# Designing an antibody Fv against DNA primase

The target is a DNA primase from the Chryseobacterium group, possibly a single domain of it: MEITAIKERLSLSEVLQHYSLQPKNKMLKCFMHEDKTASLQVNLEKNFYKCHACGKTGDVIQFIEDYEKLTKHEAIKKAEGMTNPESALKNTSLGDTGDFG

The starting Fv, numbered sequentially along its heavy and light chains: VH: EVKLLESGGGLVKPGGSLKLSCTASGIKFRDFAMSWVRQIPEKRLEWVASIDYKGTTTYPDSVAGRFTISRDNVRNILYLQMSSLRSEDTALYYCARALFPDYWGQGTLVTVSS VL: DIVMTQAAFSNPVTLGTSASISCRSTKSIDDPYENIMLYWYLQKPGQSPQLLIYQVGMRFSGVPNRFSSSGSGTDFTLRISRVEAEDVGVYYCAQEVNNRSTFGGGTKLEIK

The predicted pose of the binder on its target:
């Protein structure tokens, strides 16, 4: 599956749910460093995140890569496994950052 | 405990150059964004540079092309290279941690005067 | 760029009473999908700025609960209940959008 197709079918909300992470006021504690403030901003409409303490930003694939400490290749495979072509077809709700490439 | 200590300020003529340093301790320096913020005495604070954990830099238009922020993650030092200095660059320069500065140094004074 | 405006002085306050400090931006910093990145700092005489409030209403570590903040759109307010002598100083608001920050001009809190 193409990376653009994965990012269209997989929302950041779904990735956060997979890891049992629930943002409060659109914020999480950053996982890249010790974070006493909730410095990681999530944008669930545009499916990206940004940490205001370290500057880390990314999409759903980058989140999986950094959260699980995977290679880019492994993160793409994991993200692909979180999508289901049949389930995606039955699910009519697509993110606004979806892209068919 | 987080400690940030600036150095390298001083008197310089207009058009001159100066390099500021900030040593950091008590944090994993390489994991955090760093910023420079300046203050004209008894006046407004002004952000002048930021650098994220991977070295991506950002500047306001007022200093873009004249100032360069950089970091040495081995020695835990943040730098600000200033060139083409103007009288309006006269200020106390603070080193600070994060894009939203949470910990601040004591500042180093830069005076640009004929 | 967004300009943050503050009055240079608050009305002088009596110890133990409440104070309010206003901050206004030139355009709305709200976003329906992102938290508002609005901060308050205190600079005590002879000291560096210290973070009080982040993300509009979150108190930084060690900040007493008599400090609170609210607001949206273009208008934000820092409130200090039961003002103490140690609260004397200049209060700055600041905002961050797209890795760019701007600070207000500061409001000096004075005790009667």
């Amino acid at each position: 599956m193409e990376i653009t197709a994965i990012k269209e079918r997989l929302s950041l909300s779904e990735v956060l749910q997979h890891y049992s992470l629930q943002p409060k006021n659109k914020m999480l504690k950053c996982f890249m460093h010790e974070d006493k403030t909730a410095s990681l901003q999530v944008n669930l409409e545009k499916n990206f995140y940004k940490c205001h303490a370290c500057g880390k930003t990314g999409d759903v694939i980058q989140f999986i890569e950094d959260y699980e400490k995977l290679t880019k290749h492994e993160a793409i495979k994991k993200a692909e496994g979180m999508t289901n072509p049949e389930s995606a077809l039955k699910n009519t709700s697509l993110g606004d950052t979806g892209d068919f490439g | 405990e987080v400690k940030l200590l600036e150095s390298g300020g001083g008197l310089v003529k207009p058009g001159g150059s100066l390099k500021l340093s900030c040593t950091a301790s008590g944090i994993k320096f390489r994991d955090f964004a760093m910023s420079w913020v300046r203050q004209i005495p008894e006046k407004r604070l002004e952000w002048v540079a930021s650098i994220d954990y991977k070295g991506t830099t950002t500047y306001p238009d007022s200093v873009a092309g004249r100032f360069t922020i950089s970091r040495d993650n081995v020695r835990n030092i943040l730098y600000l290279q200033m060139s083409s200095l103007r009288s309006e660059d006269t200020a106390l320069y603070y080193c600070a941690r994060a894009l939203f500065p949470d910990y601040w140094g004591q500042g180093t004074l830069v005076t640009v005067s004929s | 760029d967004i300009v943050m405006t503050q009055a240079a002085f608050s009305n002088p306050v009596t110890l133990g009473t409440s104070a309010s400090i206003s901050c206004r931006s030139t355009k709305s910093i709200d976003d329906p999908y992102e938290n508002i990145m609005l901060y308050w700092y205190l600079q005590k005489p002879g000291q560096s700025p210290q973070l009080l409030i982040y993300q509009v209403g979150m108190r930084f570590s060690g900040v007493p609960n008599r400090f609170s903040s609210s607001g949206s759109g273009t208008d934000f307010t820092l409130r200090i209940s039961r003002v103490e002598a140690e609260d004397v100083g200049v209060y700055y608001c600041a905002q961050e959008v797209n890795n760019r920050s701007t600070f207000g001009g500061g409001t000096k809190l004075e005790i009667k």

All structures and binding outcomes here are computed predictions, not measurements.

## The heavy-chain loops and their light-chain neighbours

Is the variant with heavy F32Y/L99F and light N35M predicted to bind more tightly than the starting design? Heavy F32 rests against target H33 and A53. Heavy L99 lies on target H52, with a hydrogen bond between their backbones. Light N35 touches target M27 and hydrogen-bonds to N25 and Q41.

Yes, far more tightly in the model, and it becomes the baseline for further replacements. The pose shifts. Heavy Y32 and F99 keep the old contacts, with F99 also reaching target G55. Light M35 now lies across the target's strands, touching Q41, V42, N43, F48, Y49 and K50. A flexible, nonpolar side chain plausibly suits that surface, though the three replacements share the credit.

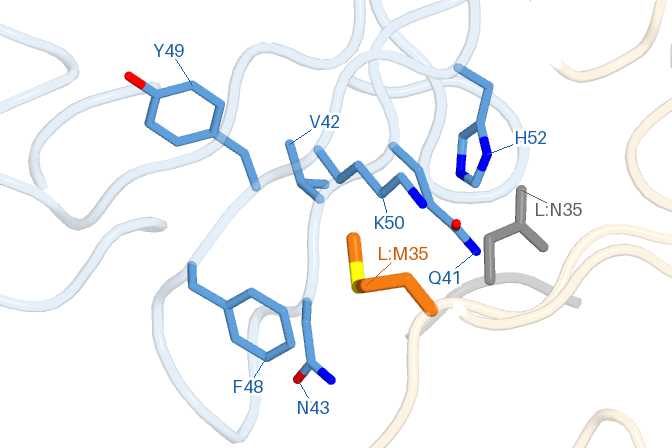
Light N35M near target Q41, V42, N43 and F48 to K50, with the old binder laid onto the new pose, the old side chain gray, the new one orange and the target's residues blue. Here and below, any dashes link polar atoms that lie close in one sampled model; the text counts only contacts that most of the models share.

True or false: heavy A98E would raise affinity? The small A98 side chain in CDR-H3 sits against target A53.

False; predicted affinity falls sharply, so the baseline stands. The variant has no reliable modelled pose. A spot that fits alanine probably lacks room for glutamate and offers little to compensate its charge.

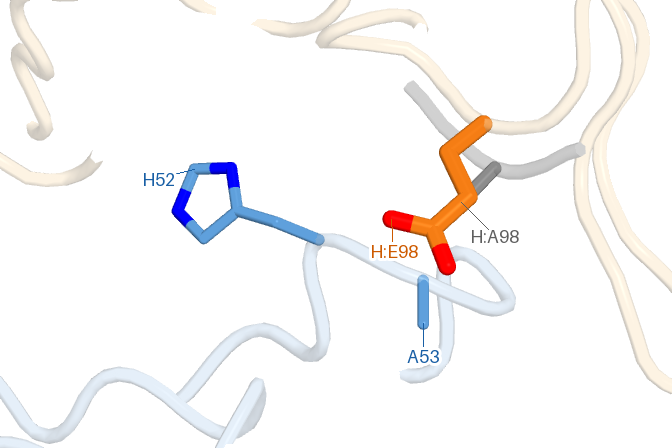
Heavy A98E beside target H52 and A53.

Is heavy A33Y worth making? In CDR-H1, A33 touches target C54, and its backbone hydrogen-bonds to that of target A53.

Probably not; a large loss of binding is predicted. The tyrosine keeps the backbone bond and touches target H52 through G55, but the pose shifts and heavy F99 loses its packing against H52 and G55. The ring seems to gain contacts by displacing its neighbours.

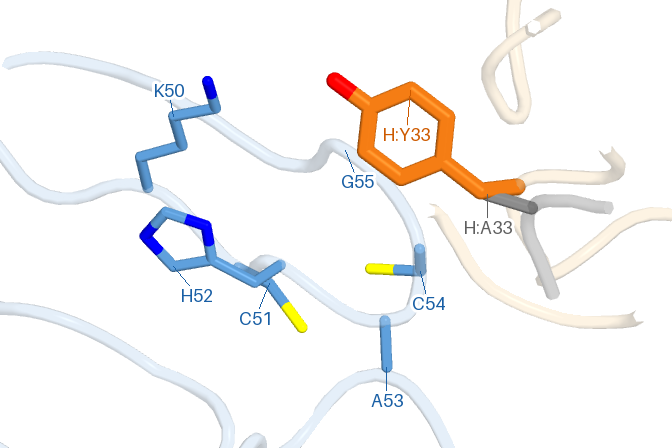
Heavy A33Y beside target K50 through G55.

Does the variant with heavy F99Y/F100S and light Y39Q hold the target more tightly than the baseline in the model? Heavy F99 has its backbone bond to target H52 and covers H52 and G55. Heavy F100 meets target S39 and H52, while light Y39 only grazes H52.

No, it is predicted to bind less tightly. Heavy Y99 still packs but loses the backbone bond, neither heavy S100 nor light Q39 keeps a steady contact, and the pose moves. Stripping aromatic rings from around target H52 is a likely cost.

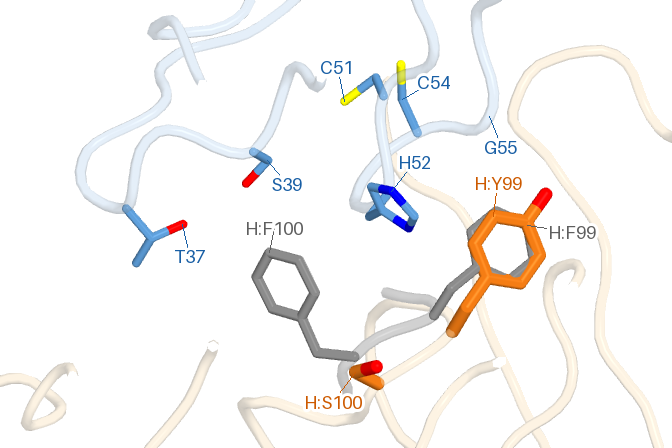
Heavy F99Y/F100S near target S39, H52 and G55.

True or false: heavy F100S with light Q55T/E96M would improve affinity? Heavy F100 leans on target S39 and H52. Light Q55 hydrogen-bonds to target N25 and touches M27. Light E96 forms a salt bridge with target K50 and a hydrogen bond with H52.

False; the computed affinity drops a long way. Heavy S100 hardly reaches H52, and light T55 and M96 make no lasting contact. Threonine is probably too short to replace the glutamine, and methionine cannot supply glutamate's charge, but their separate costs are unknown.

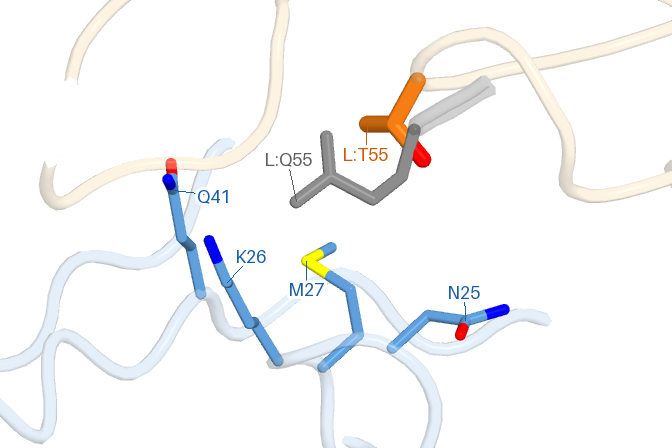
Light Q55T near target N25, M27 and Q41.

Would heavy R97W/D102T with light N98A be worthwhile? Heavy R97 forms a salt bridge with target D35, heavy D102 puts a like charge near that same aspartate, and light N98 just brushes target K50.

Probably not; binding is predicted to weaken. Heavy W97 only skims target A53, heavy T102 has no stable contact, and light A98 remains marginal. Losing the salt bridge may outweigh any relief from repulsion.

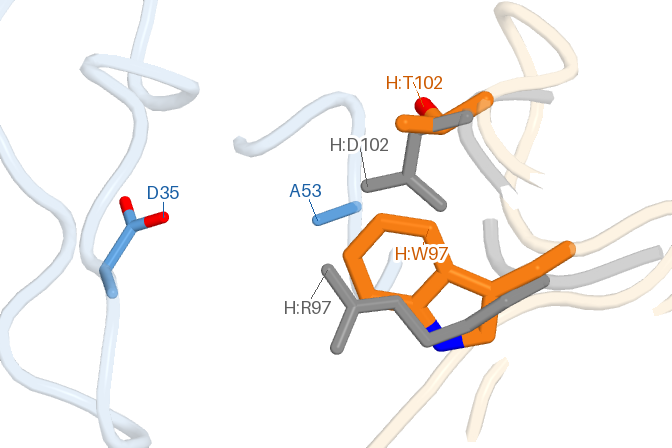
Heavy R97W/D102T near target D35 and A53.

## Around CDR-L2 and CDR-H2

Is the light Y54S/Q55L/N99D variant expected to bind more tightly than the baseline? Y54, a framework residue beside CDR-L2, lies against target T37 and A38 and hydrogen-bonds to the A38 backbone. Q55 engages target N25 and M27, and N99 hydrogen-bonds to target K50.

No, far less tightly by prediction, and the model cannot place it with confidence. Serine lacks the tyrosine's reach, and leucine's side chain cannot hydrogen-bond. Aspartate might be expected to suit target K50, but its own effect is hidden here.

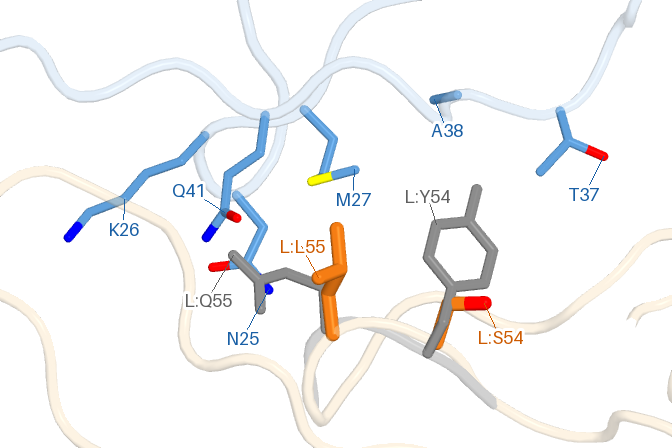
Light Y54S/Q55L near target N25, M27, T37 and A38, with the variant laid onto the baseline's pose.

True or false: heavy D52T/F99Y with light Y54W would strengthen binding? Heavy D52 makes only glancing contact with target C54 and G55. Heavy F99 holds target H52 and G55, and light Y54 holds T37 and A38.

False; binding is predicted to be much weaker. Heavy T52 stays peripheral, and heavy Y99 keeps H52 but loses G55. Light W54 packs as before without the hydrogen bond to A38. These modest contact changes may contribute, but do not clearly explain so large a fall.

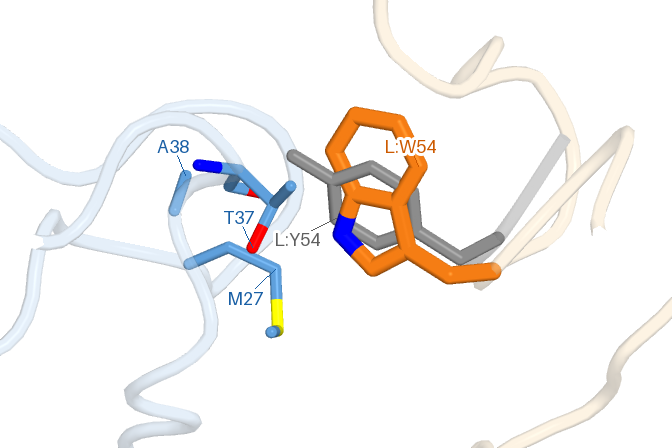
Light Y54W near target M27, T37 and A38.

What about heavy Y53N with light F60P/N99S? Heavy Y53 in CDR-H2 stretches along target C54, G55 and K56, bonding backbone to backbone with C54. Light F60 touches target T37, and light N99 hydrogen-bonds to K50.

Probably not worth it, as predicted binding declines. Light S99 preserves the bond to K50. Heavy N53 keeps C54 but no longer covers G55 or K56, and light P60 scarcely meets T37. The surface lost with the two aromatic rings is the likelier cause.

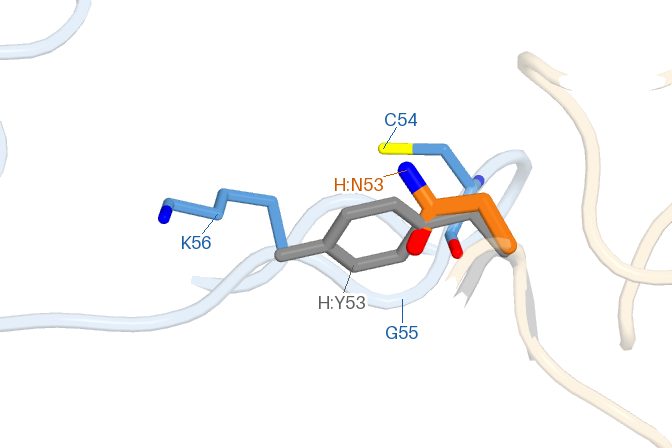
Heavy Y53N beside target C54, G55 and K56.

## The target's strands and flanking loops

Does the light M35D/M58Y/F60L variant bind more tightly than the baseline in the model? M35 spans the target's strands at Q41 to N43 and F48 to K50. M58 touches target K24 and N25, and F60 touches T37.

No, the prediction is for much looser binding. Light Y58 hydrogen-bonds to N25 and L60 retains T37, but D35 merely grazes K26 and Q41. Neighbouring light P32 and I36 also lose their backbone hydrogen bonds to target N43 and Q41. A short, charged side chain appears a poor substitute for methionine, although it is not tested alone.

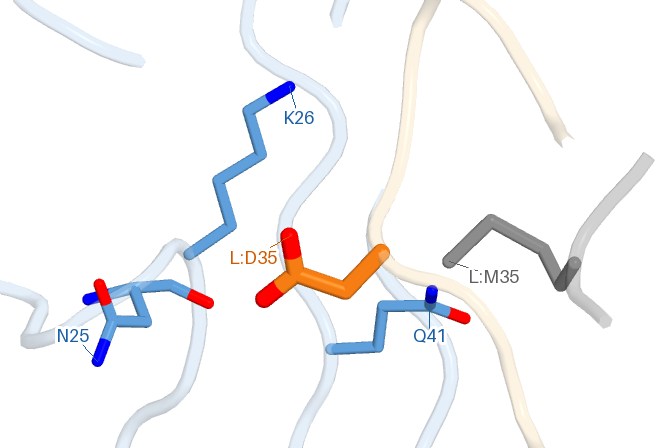
Light M35D near target N25, K26 and Q41, with the old binder laid onto the new pose.

True or false: heavy D52F with light M35W/M58Y would boost affinity? Heavy D52 sits at the fringe of target C54 and G55, light M35 covers the strands, and light M58 meets target K24 and N25.

False; expected affinity falls steeply, and no dependable pose emerges. All three replacements add rigid bulk. Tryptophan may be unable to follow the strand surface as methionine does, but either of the others could also be responsible.

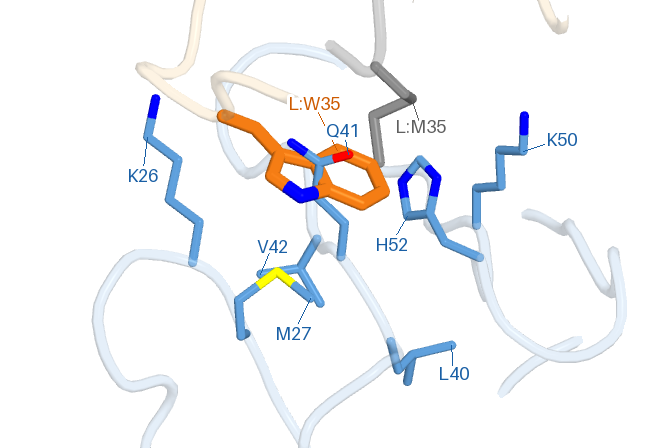
Light M35W near target Q41, V42 and K50, with the variant laid onto the baseline's pose.

## CDR-H1 and CDR-L1

Is heavy D31N/Y32G/F99I a useful change? D31 lies at the edge of target M32, H33 and C54. Y32 rests on target H33 and A53, and F99 on H52 and G55.

Probably not; a major loss of binding is predicted, with no trustworthy pose. Glycine removes one ring and may loosen CDR-H1, while branched isoleucine replaces another. Those losses could mask whatever the milder D31N does.

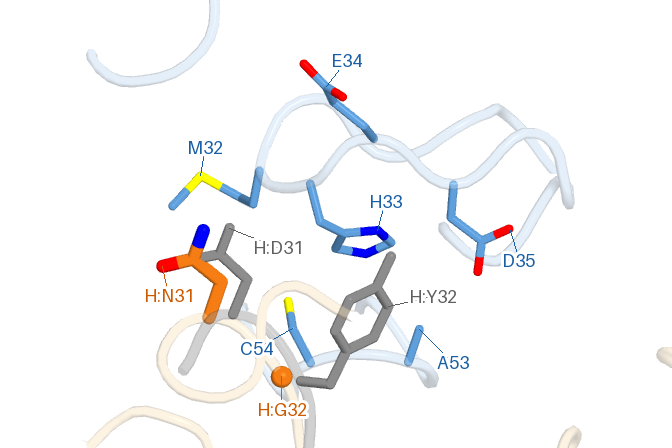
Heavy D31N/Y32G near target M32 to D35, A53 and C54, with the variant laid onto the baseline's pose.

Is the light Y33D variant predicted to bind more tightly than the baseline? Y33, in CDR-L1, lies against target K46.

No, about as tightly in the model, so it is not kept. The aspartate forms a salt bridge with K46. If that pair is exposed to water, it may be worth no more than the ring contact it replaces.

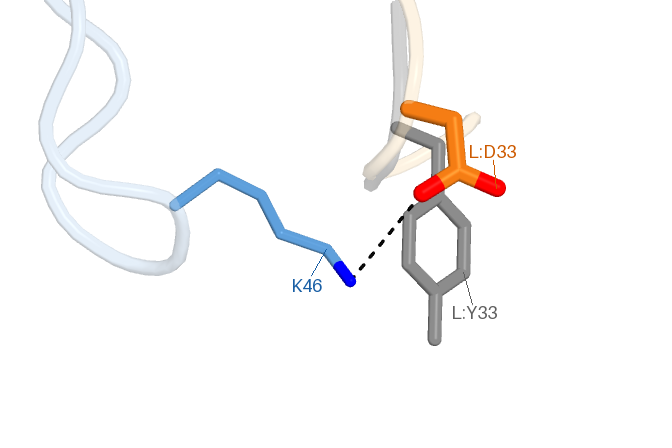
Light Y33D beside target K46.

True or false: light Y33F would increase affinity? This removes only the hydroxyl from the ring touching target K46.

False; predicted affinity stays about level, and the baseline keeps its tyrosine. Phenylalanine makes the same contact, suggesting that the hydroxyl adds little.

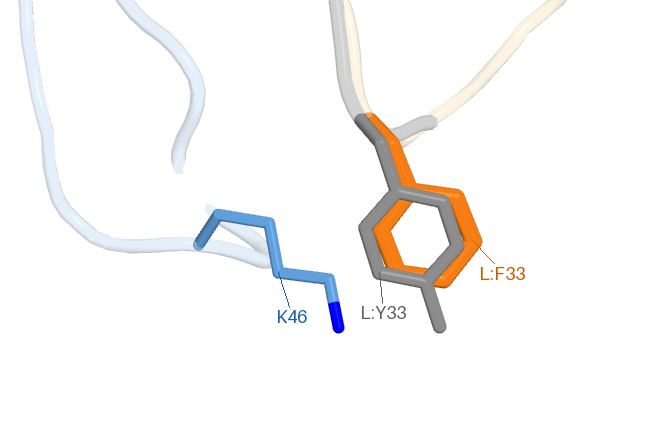
Light Y33F beside target K46.

Is heavy D31N worth trying alone? The aspartate has only faint contact with target M32, H33 and C54.

Probably, yes. A gain in binding is predicted, and this variant becomes the baseline. Heavy N31 hydrogen-bonds to the backbone of target M32, and heavy Y32 gains a hydrogen bond to target D35. Asparagine can donate a hydrogen bond where aspartate cannot, and shedding a negative charge may help near target E34 and D35. The earlier loss with D31N/Y32G/F99I therefore probably comes from the other two replacements.

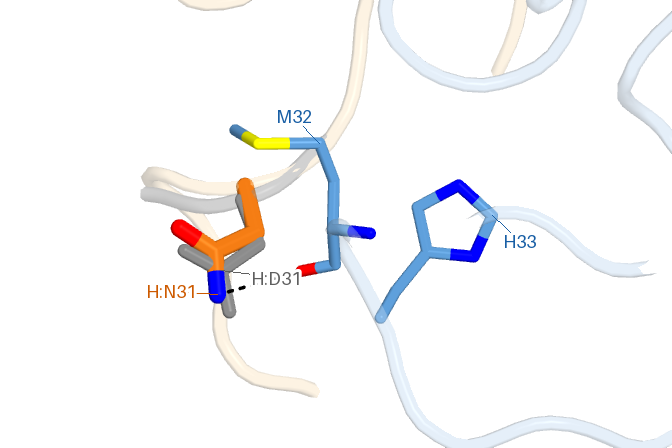
Heavy D31N beside target M32 and H33.

## The patch at target T37 and A38

Does the light I36P/Y54E/F60T variant bind more tightly than this baseline in the model? The I36 backbone hydrogen-bonds to target Q41. Y54 touches target T37 and bonds to the A38 backbone, while F60 now only brushes T37.

No, less tightly by prediction. Light E54 hydrogen-bonds to T37 but gives up A38, and neither P36 nor T60 holds a steady contact. Proline has no backbone NH and constrains the loop, which may explain the lost bond to Q41.

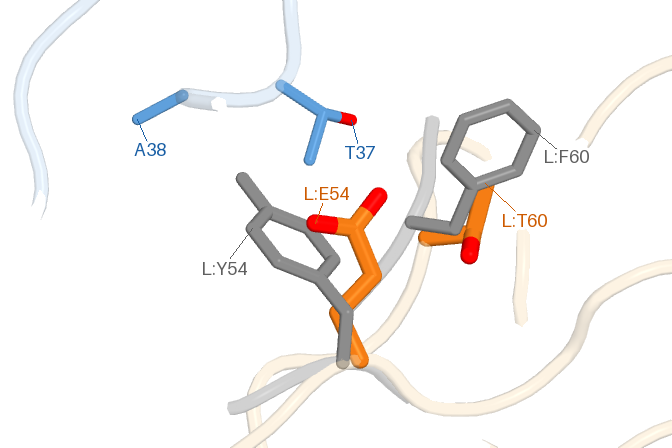
Light Y54E/F60T near target T37 and A38.

True or false: light Y54R would improve affinity? The tyrosine rests on target T37 and hydrogen-bonds to the backbone of A38.

False; computed affinity goes down. Arginine keeps both contacts and adds a hydrogen bond to T37, so the local contacts do not explain the loss. Farther away, heavy Y32 loses target D35 and A53, and heavy F100 loses S39. Tyrosine's particular shape may help seat the whole Fv.

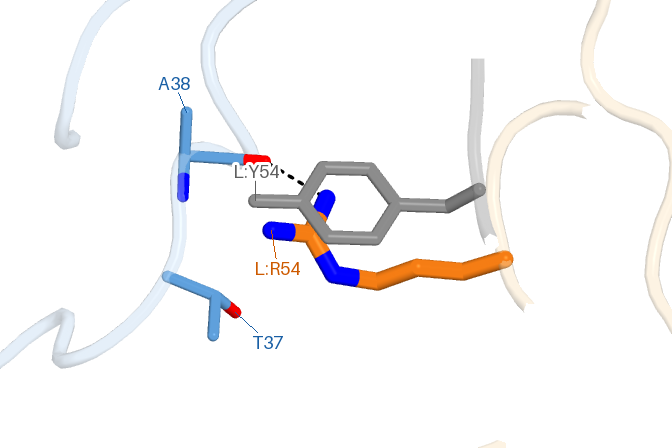
Light Y54R beside target T37 and A38.

## What the target asks of a binder

The best design carries heavy D31N/F32Y/L99F and light N35M. It has a confidently modelled interface and is predicted to bind far better than the starting design.

Its sequence is: VH: EVKLLESGGGLVKPGGSLKLSCTASGIKFRNYAMSWVRQIPEKRLEWVASIDYKGTTTYPDSVAGRFTISRDNVRNILYLQMSSLRSEDTALYYCARAFFPDYWGQGTLVTVSS VL: DIVMTQAAFSNPVTLGTSASISCRSTKSIDDPYEMIMLYWYLQKPGQSPQLLIYQVGMRFSGVPNRFSSSGSGTDFTLRISRVEAEDVGVYYCAQEVNNRSTFGGGTKLEIK

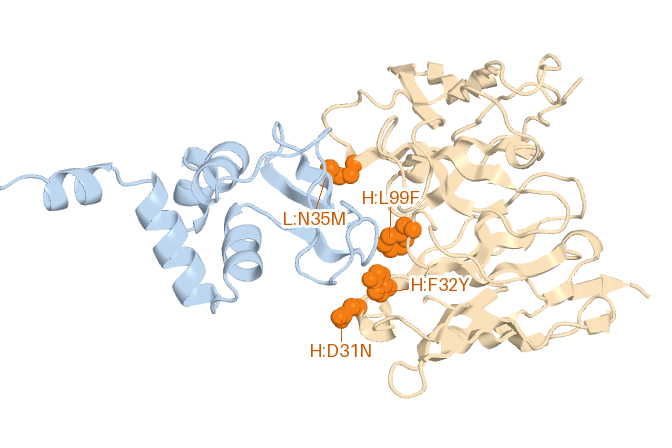
The whole final complex, with the target pale blue, the binder pale orange and the side chains that differ from the start as orange spheres.

Around target H52 to K56, the predictions favor small alanines at heavy 33 and 98, surrounded by aromatic rings at heavy 32, 53, 99 and 100. Backbone hydrogen bonds from heavy 99, 33 and 53 fasten this stretch. Nearby, neutral asparagine at heavy 31 suits the target M32 backbone, and heavy R97 appears worth keeping near target D35.

On the light chain, they favor flexible methionine at 35 across the target's strands and tyrosine at 54 against target T37 and A38. Polar side chains at light 96 and 99 serve target H52 and K50, and glutamine at light 55 reaches N25 and M27. Light 33 is tolerant, accepting tyrosine, phenylalanine or aspartate.

The clearest things to avoid are heavy A33Y, heavy A98E and light Y54R, each predicted to weaken binding on its own. Removing the heavy-chain rings, putting charge or bulk at light 35 and placing proline at light 36 also look unfavorable, though that evidence comes from combined replacements.